Substitutions in a nanobody against Enhancer of rudimentary homolog

The target was Enhancer of rudimentary homolog from Coccomyxa: MEKSHTIVLIQRTQAKNSRTFLDYESLSGAVDGICALFERDLKEKYPHQRELTYDVQQLFTWLDRLHDLSALVFDARLTAYLPFNKAWVKEKMLKQLQRQAGVR

The starting nanobody, numbered sequentially along the chain, was: QVQLVESGGGLVQAGGSLRLSCAASGSIISIFDVGWYRQAPGKQRDFLAVIYRGGSIDYADSVKGRFTISRDNAKNTAYLQMNSLKVEDTAVYYCAARVLGLEIKIYWGQGTQVTVSS

Predicted starting complex, target first:
Amino acid sequence: MEKSHTIVLIQRTQAKNSRTFLDYESLSGAVDGICALFERDLKEKYPHQRELTYDVQQLFTWLDRLHDLSALVFDARLTAYLPFNKAWVKEKMLKQLQRQAGVR
Amino acid sequence: QVQLVESGGGLVQAGGSLRLSCAASGSIISIFDVGWYRQAPGKQRDFLAVIYRGGSIDYADSVKGRFTISRDNAKNTAYLQMNSLKVEDTAVYYCAARVLGLEIKIYWGQGTQVTVSS
Repeated sequence: MEKSHTIVLIQRTQAKNSRTFLDYESLSGAVDGICALFERDLKEKYPHQRELTYDVQQLFTWLDRLHDLSALVFDARLTAYLPFNKAWVKEKMLKQLQRQAGVR
Repeated sequence: QVQLVESGGGLVQAGGSLRLSCAASGSIISIFDVGWYRQAPGKQRDFLAVIYRGGSIDYADSVKGRFTISRDNAKNTAYLQMNSLKVEDTAVYYCAARVLGLEIKIYWGQGTQVTVSS
């Protein structure tokens, strides 16, 4: 499961030409990659701050401003990609961030 | 606090190579994601590469095959080896480290200038 190829589908604005996708070797990599997109936006908003801090609510607010976000996760038993919506993605992100916080 | 300092930038001819270093100091810097970014004047900061704490690596398509990210945990340093440099690679290069916790912290270096001349 951890090495399930994951495709993140993003539409940033209402414009259809803002559609793109990002692919990752795992679901955990996809979660990290989505966080990195938000972190890049934060750095552009606060370009002079050397340390930026956010919590999960800020991340989820940012995700909700995207016009669309979903994921396709490869299932080896089906030899097919399963589709998941934004709410499912948020749940996986929260669980991963909580687990990583316990590591220090 | 984590402090990041980039070094190794400079002037190089097109086709040449540079190795950038991102030295980390502070109380908790061991197994975090480290990434490289660049920003040309008037443009957004672009993602280049990241090395995750588990050892996996991801590259932007624009630099795949030319740039290599690595880390040396004994020296608390990450590296970006840049080969086959092009004039379009001219930018200020930044490293960033992500520290996970109940709040997520991102630390950025001050940047190092890379100028590629024809």

Nothing here was measured in the lab; all structures and binding effects are computational predictions.

The first step was F32L/Y52N. The binder's Phe32, in CDR1, had no lasting target contact, while Tyr52, in CDR2, lay against the target's Asp32. The variant was predicted to bind less tightly than its parent, the starting design. It could not be placed reliably on the target, so the cause was unclear, though asparagine may have been too short to replace the ring.

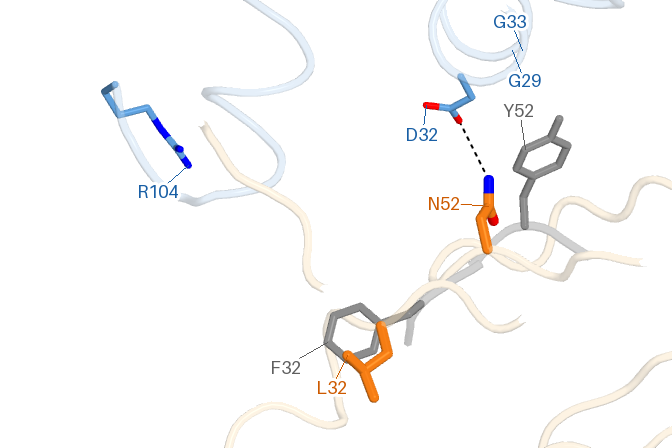
F32L/Y52N with target Gly29, Asp32, Gly33 and Arg104, showing old side chains in gray, new ones in orange and target residues in blue. The close-ups each come from a single predicted structure, whose polar contacts are dashed; the text counts only contacts that most of the models share.

Next came L100V/G101P in CDR3, where Leu100 rested against target Gln100 and Gly101 grazed target Ala101. Next to the parent, this variant was predicted to bind worse. Its position on the target was uncertain. Proline restricts the backbone far more than glycine and may have distorted the loop, although the valine could also have contributed.

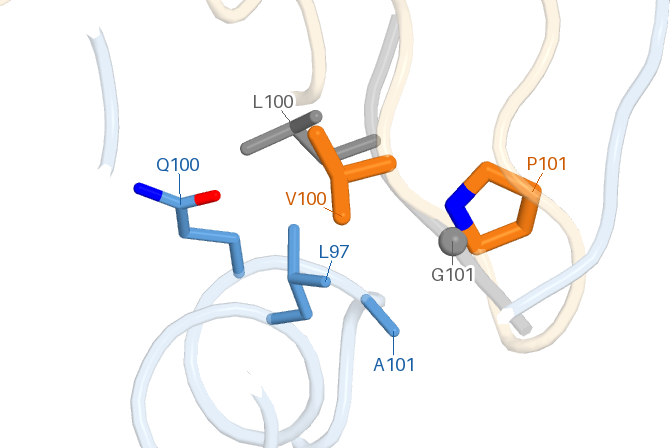
L100V/G101P with target Leu97, Gln100 and Ala101.

I104L/K105R also changed CDR3. Ile104 formed a backbone hydrogen bond with target Tyr54 and touched both that residue and target Leu97, while Lys105 leaned on target Thr53. The pair was a predicted setback for binding, with no dependable model of the complex. Leucine lacks isoleucine's beta branch, which favors an extended backbone, so pairing with the target's strand may have suffered.

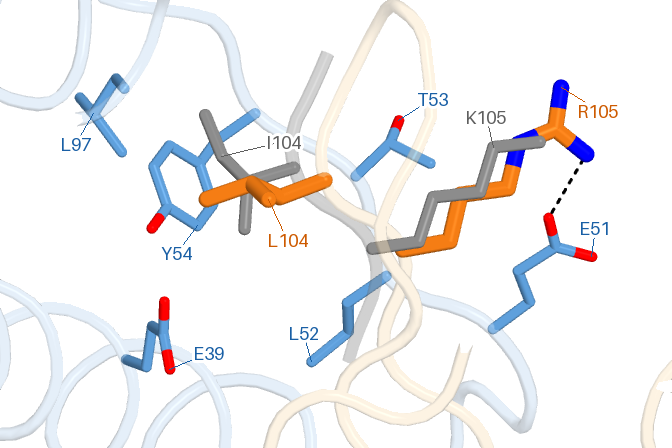
I104L/K105R with target Glu39, Thr53, Tyr54 and Leu97.

R98E/Y107K replaced two more CDR3 residues. Arg98 formed salt bridges with Asp32 and Glu39 on a target helix and hydrogen-bonded to the Asp32 backbone, and Tyr107 lay against target Glu51. Predicted recognition of the target was poorer than in the parent. No clear binding arrangement emerged, but a glutamate facing two acidic residues would be expected to repel them.

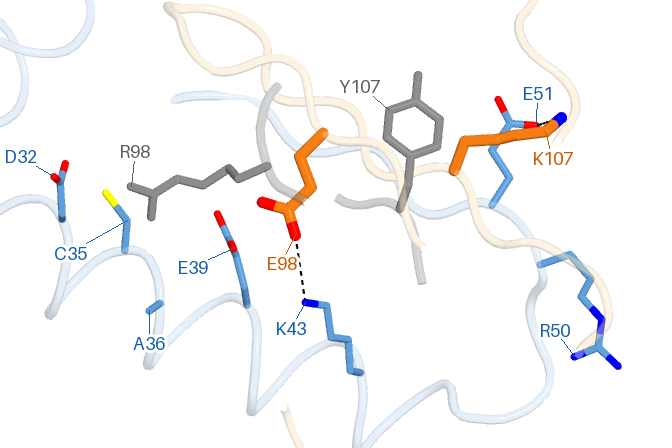
R98E/Y107K with target Asp32, Glu39 and Glu51.

R98G/Y107R gave up the same contacts, those of Arg98 with the target's acidic pair and of Tyr107 with target Glu51. The modelled complex was less tight than the parent's, and its geometry was unreliable. Glycine brings no repelling charge, so losing the arginine, the tyrosine or both may have been enough to explain this step and the previous one.

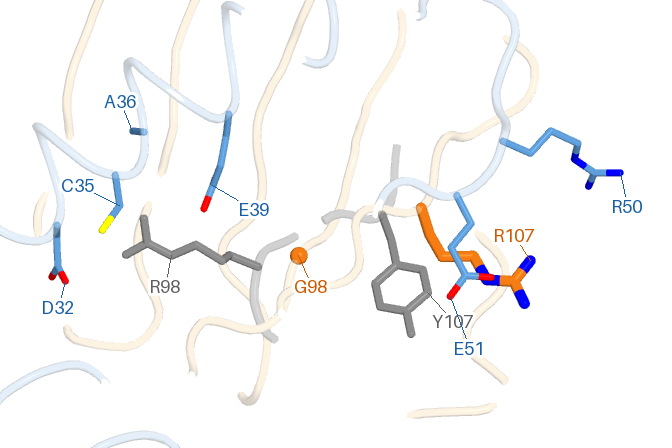
R98G/Y107R with target Asp32, Glu39 and Glu51.

L100S/I104V shortened the binder's Leu100, which touched target Gln100, and Ile104, which touched target Tyr54 and Leu97. This variant was predicted to bind far better and became the parent. Ser100 stayed against target Gln100 and added a hydrogen bond to it. Val104 kept its backbone bond and packing with Tyr54 but no longer reached Leu97. Elsewhere, the binder's Leu102 gained a backbone hydrogen bond with target Val56 and contact with target Gln98, while Ile106 lost contact with Tyr54. The smaller side chains probably let CDR3 pair further along the target's strand, though their contributions could not be separated.

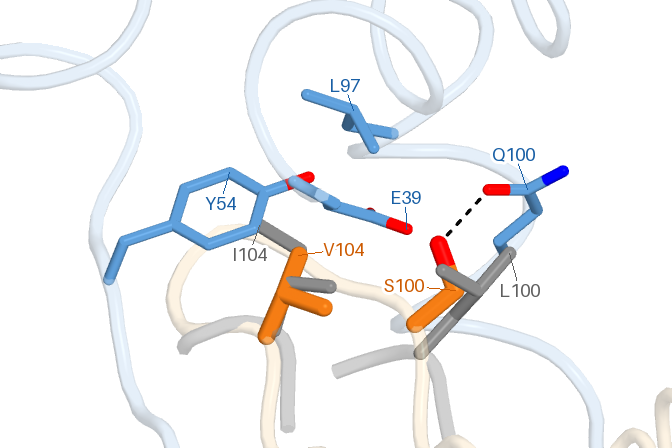
L100S/I104V with target Glu39, Tyr54, Leu97 and Gln100.

G101V/I106A followed. The binder's Gly101 brushed target Leu97, Gln100 and Ala101, and Ile106 lay against target Glu39 while forming a backbone hydrogen bond with target Leu52. The pair was a large predicted setback, and the binder had no well-defined placement. Valine may have crowded the loop against the helix, or alanine may have left too little side chain against Glu39.

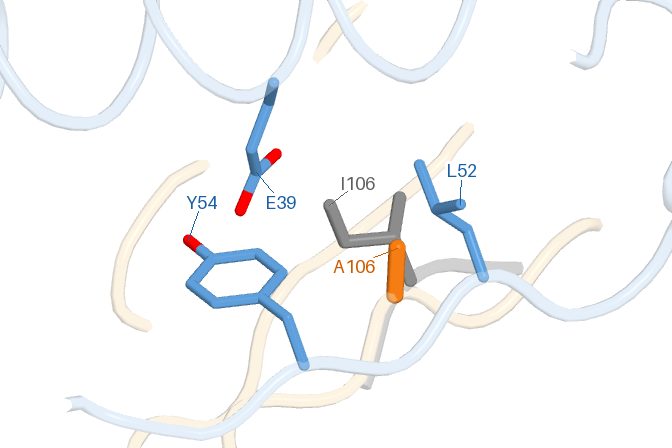
I106A with target Glu39, Leu52 and Tyr54.

V104F changed only the valine that packed against target Tyr54 and bonded to its backbone. Predicted recognition was much poorer than in the parent, and no trustworthy complex was obtained. Since this substitution came alone, the loss belonged to the phenylalanine, whose ring was probably too bulky for the space between the target's strand and helices.

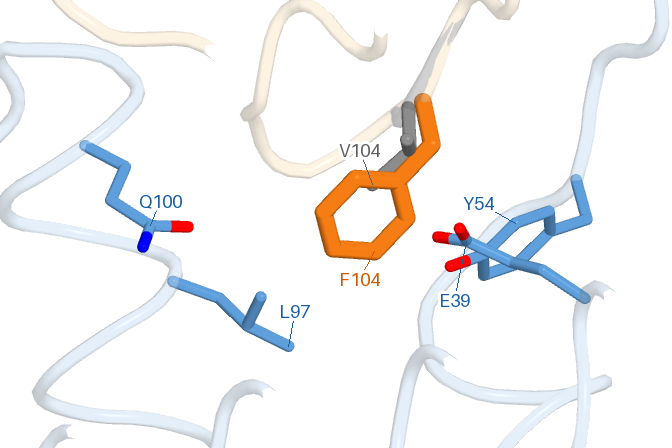
V104F with target Glu39, Tyr54, Leu97 and Gln100.

G101N/V104T altered the glycine skimming the target's helix at Leu97, Gln100 and Ala101, along with the valine against target Tyr54. The variant was predicted to bind far less tightly than the parent, and where it sat remained uncertain. Threonine has nearly valine's shape, so its hydroxyl may have suited this greasy spot poorly. Alternatively, the loop may not have tolerated a side chain at binder position 101.

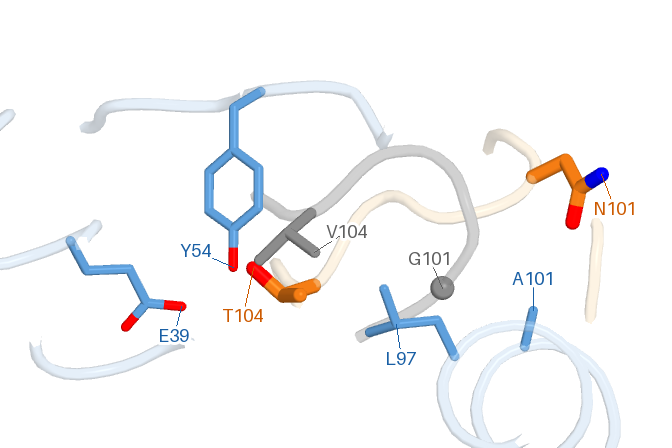
G101N/V104T with target Glu39, Tyr54, Leu97 and Ala101.

S100G removed only the serine side chain that touched and hydrogen-bonded to target Gln100. Next to the parent, this variant was predicted to bind much worse, without a reliable placement. Smaller was therefore not always better here. Glycine probably cost both the contact and some of the loop's rigidity.

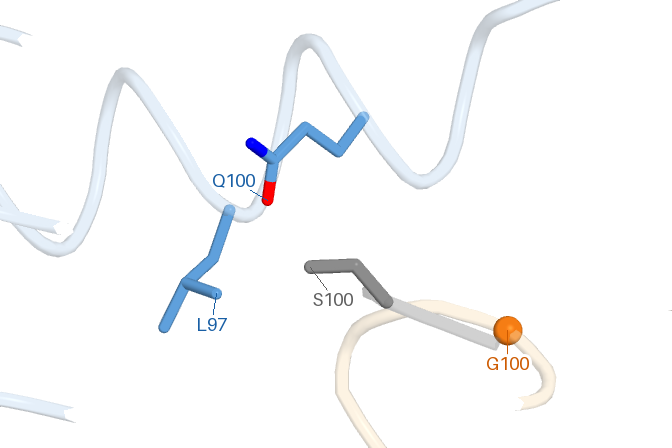
S100G laid onto the parent's pose, with target Leu97 and Gln100.

R53K/R98S replaced Arg53 in CDR2, which lightly touched target Gln100, and Arg98, whose salt bridge in this parent was with target Glu39. Together they were a major setback for predicted binding, and the complex could not be modelled with confidence. The lysine preserved a positive charge and the serine did not, making the missing salt bridge the likelier cause.

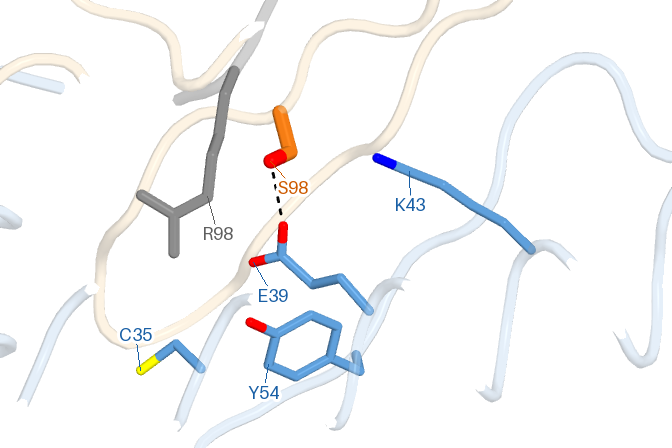
R98S with target Cys35, Glu39, Lys43 and Tyr54.

S100F/I106L changed the serine bonded to target Gln100 and the isoleucine that touched target Glu39 and paired with target Leu52. Predicted recognition fell far below the parent's. Phe100 spread across target Leu97, Gln100 and Ala101 but offered no hydrogen bond, while Leu106 kept the old contacts and added packing with Leu52. However, the binder's Leu102 lost its backbone bond to target Val56 and its contact with target Gln98, and the binder's Glu103 came close to the like-charged target Asp55. The extra packing seemed to come at the price of displacing the loop tip.

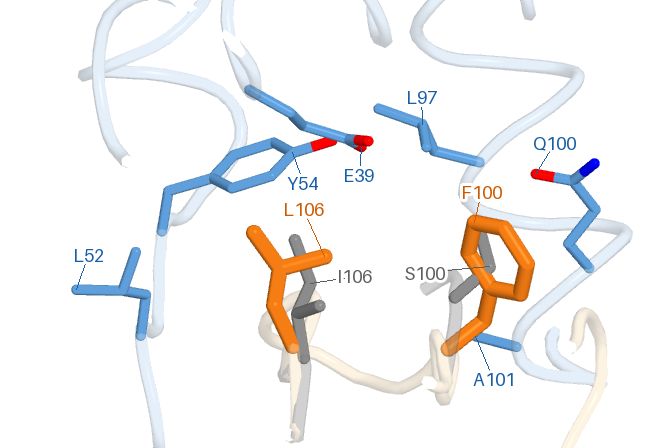
S100F/I106L with target Glu39, Leu52, Leu97, Gln100 and Ala101.

G101L/E103D replaced the binder's Gly101, in light contact with the target's helix around Ala101, and Glu103, which rested on target Thr53. The computed complex was much less tight than the parent's, with no clear geometry. Leucine may have crowded the loop tip, and aspartate is both shorter than glutamate and less suited to a strand.

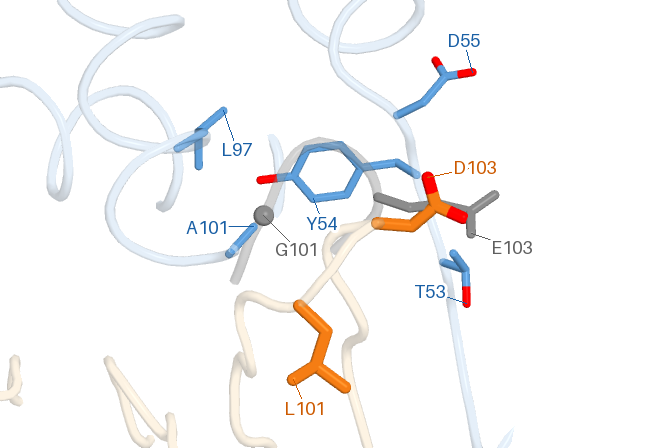
G101L/E103D with target Thr53, Asp55, Leu97 and Ala101.

S100G/Y107E took away the serine at target Gln100 and the tyrosine at target Glu51. Next to the parent, the variant was predicted to bind far worse, and it could not be positioned dependably. S100G alone had already caused a large loss, so this step said little about the glutamate, although an acid beside Glu51 would be expected to be unfavorable.

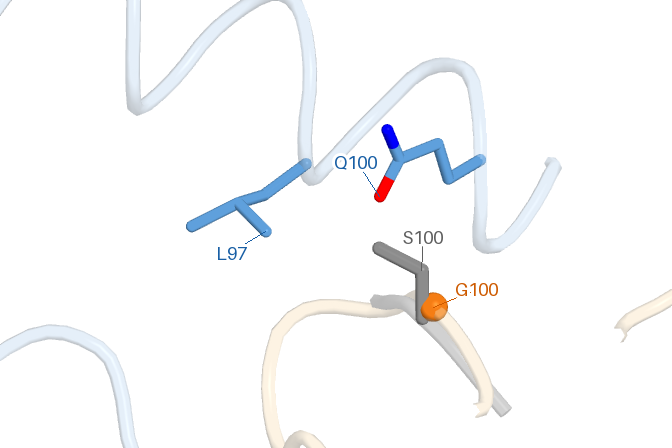
S100G with target Leu97 and Gln100.

V99L changed a CDR3 residue with no persistent target contact. Introduced into this binder, it was a predicted improvement, and the variant became the parent. Leu99 made no lasting contact either, so the interface did not explain the gain. The leucine may have helped support the loop's shape from within the nanobody.

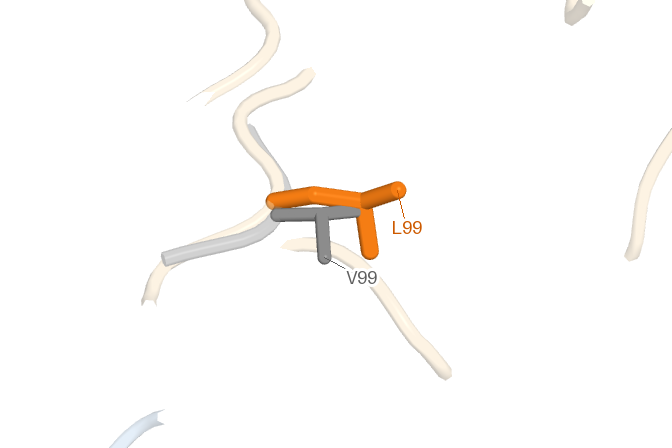
V99L, with no target residue close enough to be drawn.

R53L/S100W replaced the binder's Arg53, which grazed target Gln100 and Val103, and Ser100, which in this parent touched target Gln100 without a steady hydrogen bond. Predicted recognition was far poorer than in the parent, and the bound arrangement was uncertain. Tryptophan may have been too large for the site, as phenylalanine had seemed to be, though losing the arginine could also have mattered.

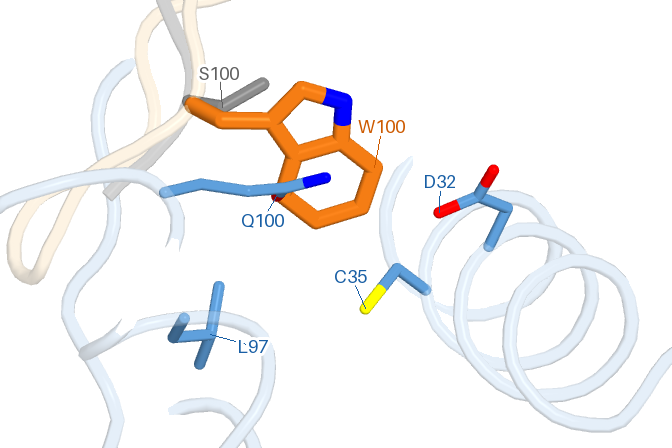
S100W with target Asp32, Cys35, Leu97 and Gln100.

Y52K/D58N changed CDR2, where Tyr52 by then only brushed target Asp32 and Asp58 had no regular target contact. This variant was predicted to bind more tightly and became the parent. Lys52 formed a salt bridge with target Asp32, while Asn58 stayed out of the interface. The new charge pair was the likeliest reason, although removing a negative charge at binder position 58 may also have helped.

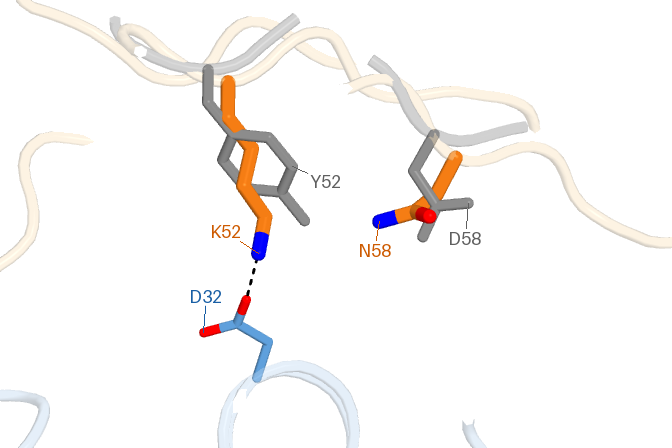
Y52K/D58N with target Asp32.

I57T/I106L replaced Ile57 in CDR2, which had no consistent target contact, and Ile106, which touched target Glu39 and bonded to the backbone of target Leu52. Next to the parent, the variant was predicted to bind much worse, with no credible placement. Both variants carrying Leu106 had fared badly, hinting that the strand preferred a beta-branched residue there, but each had a second substitution.

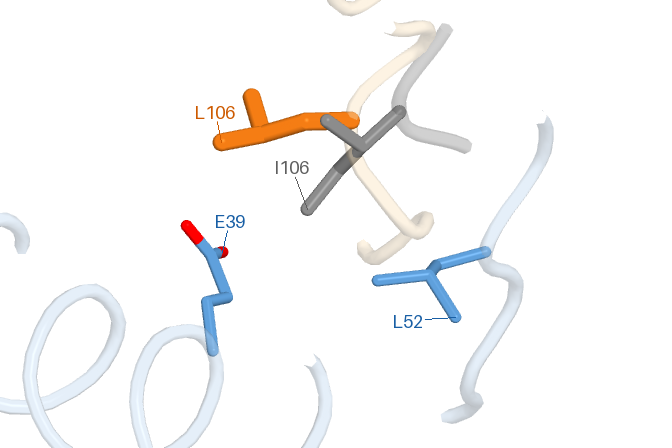
I106L laid onto the parent's pose, with target Glu39 and Leu52.

S100Q/V104H enlarged the serine against target Gln100 and the valine paired with target Tyr54. The pair was a large predicted setback. The binder's new Gln100 hydrogen-bonded to target Asp32 and Gln100. His104 kept the backbone bond and packing with Tyr54, added another hydrogen bond to it and reached target Leu97. Meanwhile, the binder's Arg98 stopped packing against target Glu39, and Lys105 lost contact with target Thr53. The larger side chains may have disturbed the loop's fit, and burying polar groups may have cost more than the new bonds repaid.

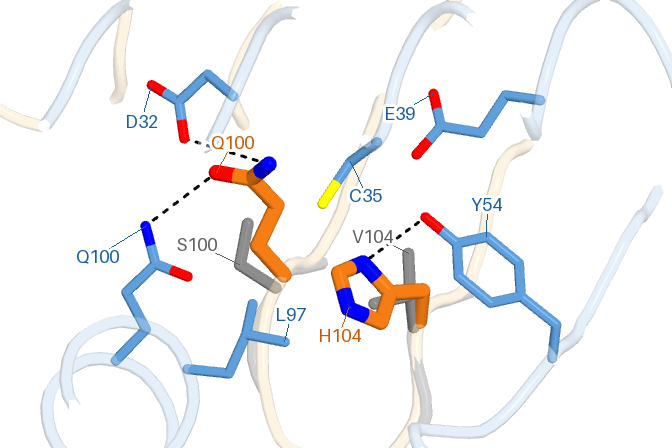
S100Q/V104H with target Asp32, Glu39, Tyr54, Leu97 and Gln100.

The best design overall carried Y52K/D58N/V99L/L100S/I104V. It had a confidently modelled interface and was predicted to bind far better than the starting nanobody: QVQLVESGGGLVQAGGSLRLSCAASGSIISIFDVGWYRQAPGKQRDFLAVIKRGGSINYADSVKGRFTISRDNAKNTAYLQMNSLKVEDTAVYYCAARLSGLEVKIYWGQGTQVTVSS

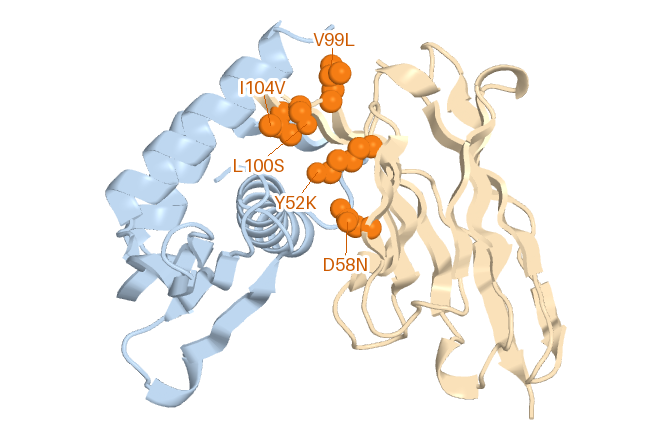
The final complex, with the target in pale blue, the binder in pale orange and the side chains that differ from the start as orange spheres.

The predictions favored a binder that paired its backbone with the target's strand. The binder's Leu102, Val104, Ile106 and framework Trp108 bonded to target Val56, Tyr54, Leu52 and Arg50, respectively. Between them, binder Glu103 and Lys105 rested on target Thr53, and Tyr107 on target Glu51. The preferred side chains were small, nonpolar and beta-branched at binder position 104, and isoleucine at 106. At the loop tip, serine at binder position 100 suited target Gln100, with glycine retained at 101 and leucine helping at 99 without a steady contact.

The predictions also favored positive charges facing the target's acidic helix, with binder Lys52 at Asp32 and Arg98 at Glu39. The binder's Arg53 added a hydrogen bond to the backbone of target Gln100, and framework Gln44 one to target Glu44. The clearest substitutions to avoid in the binder were phenylalanine at 104 and glycine at 100, each unfavorable alone. Evidence from paired substitutions also argued against bulk at 100, polar residues at 104, and replacing Arg98, Gly101, Ile106 or Tyr107. Extra local contacts did not improve predicted binding when they came with losses elsewhere along CDR3.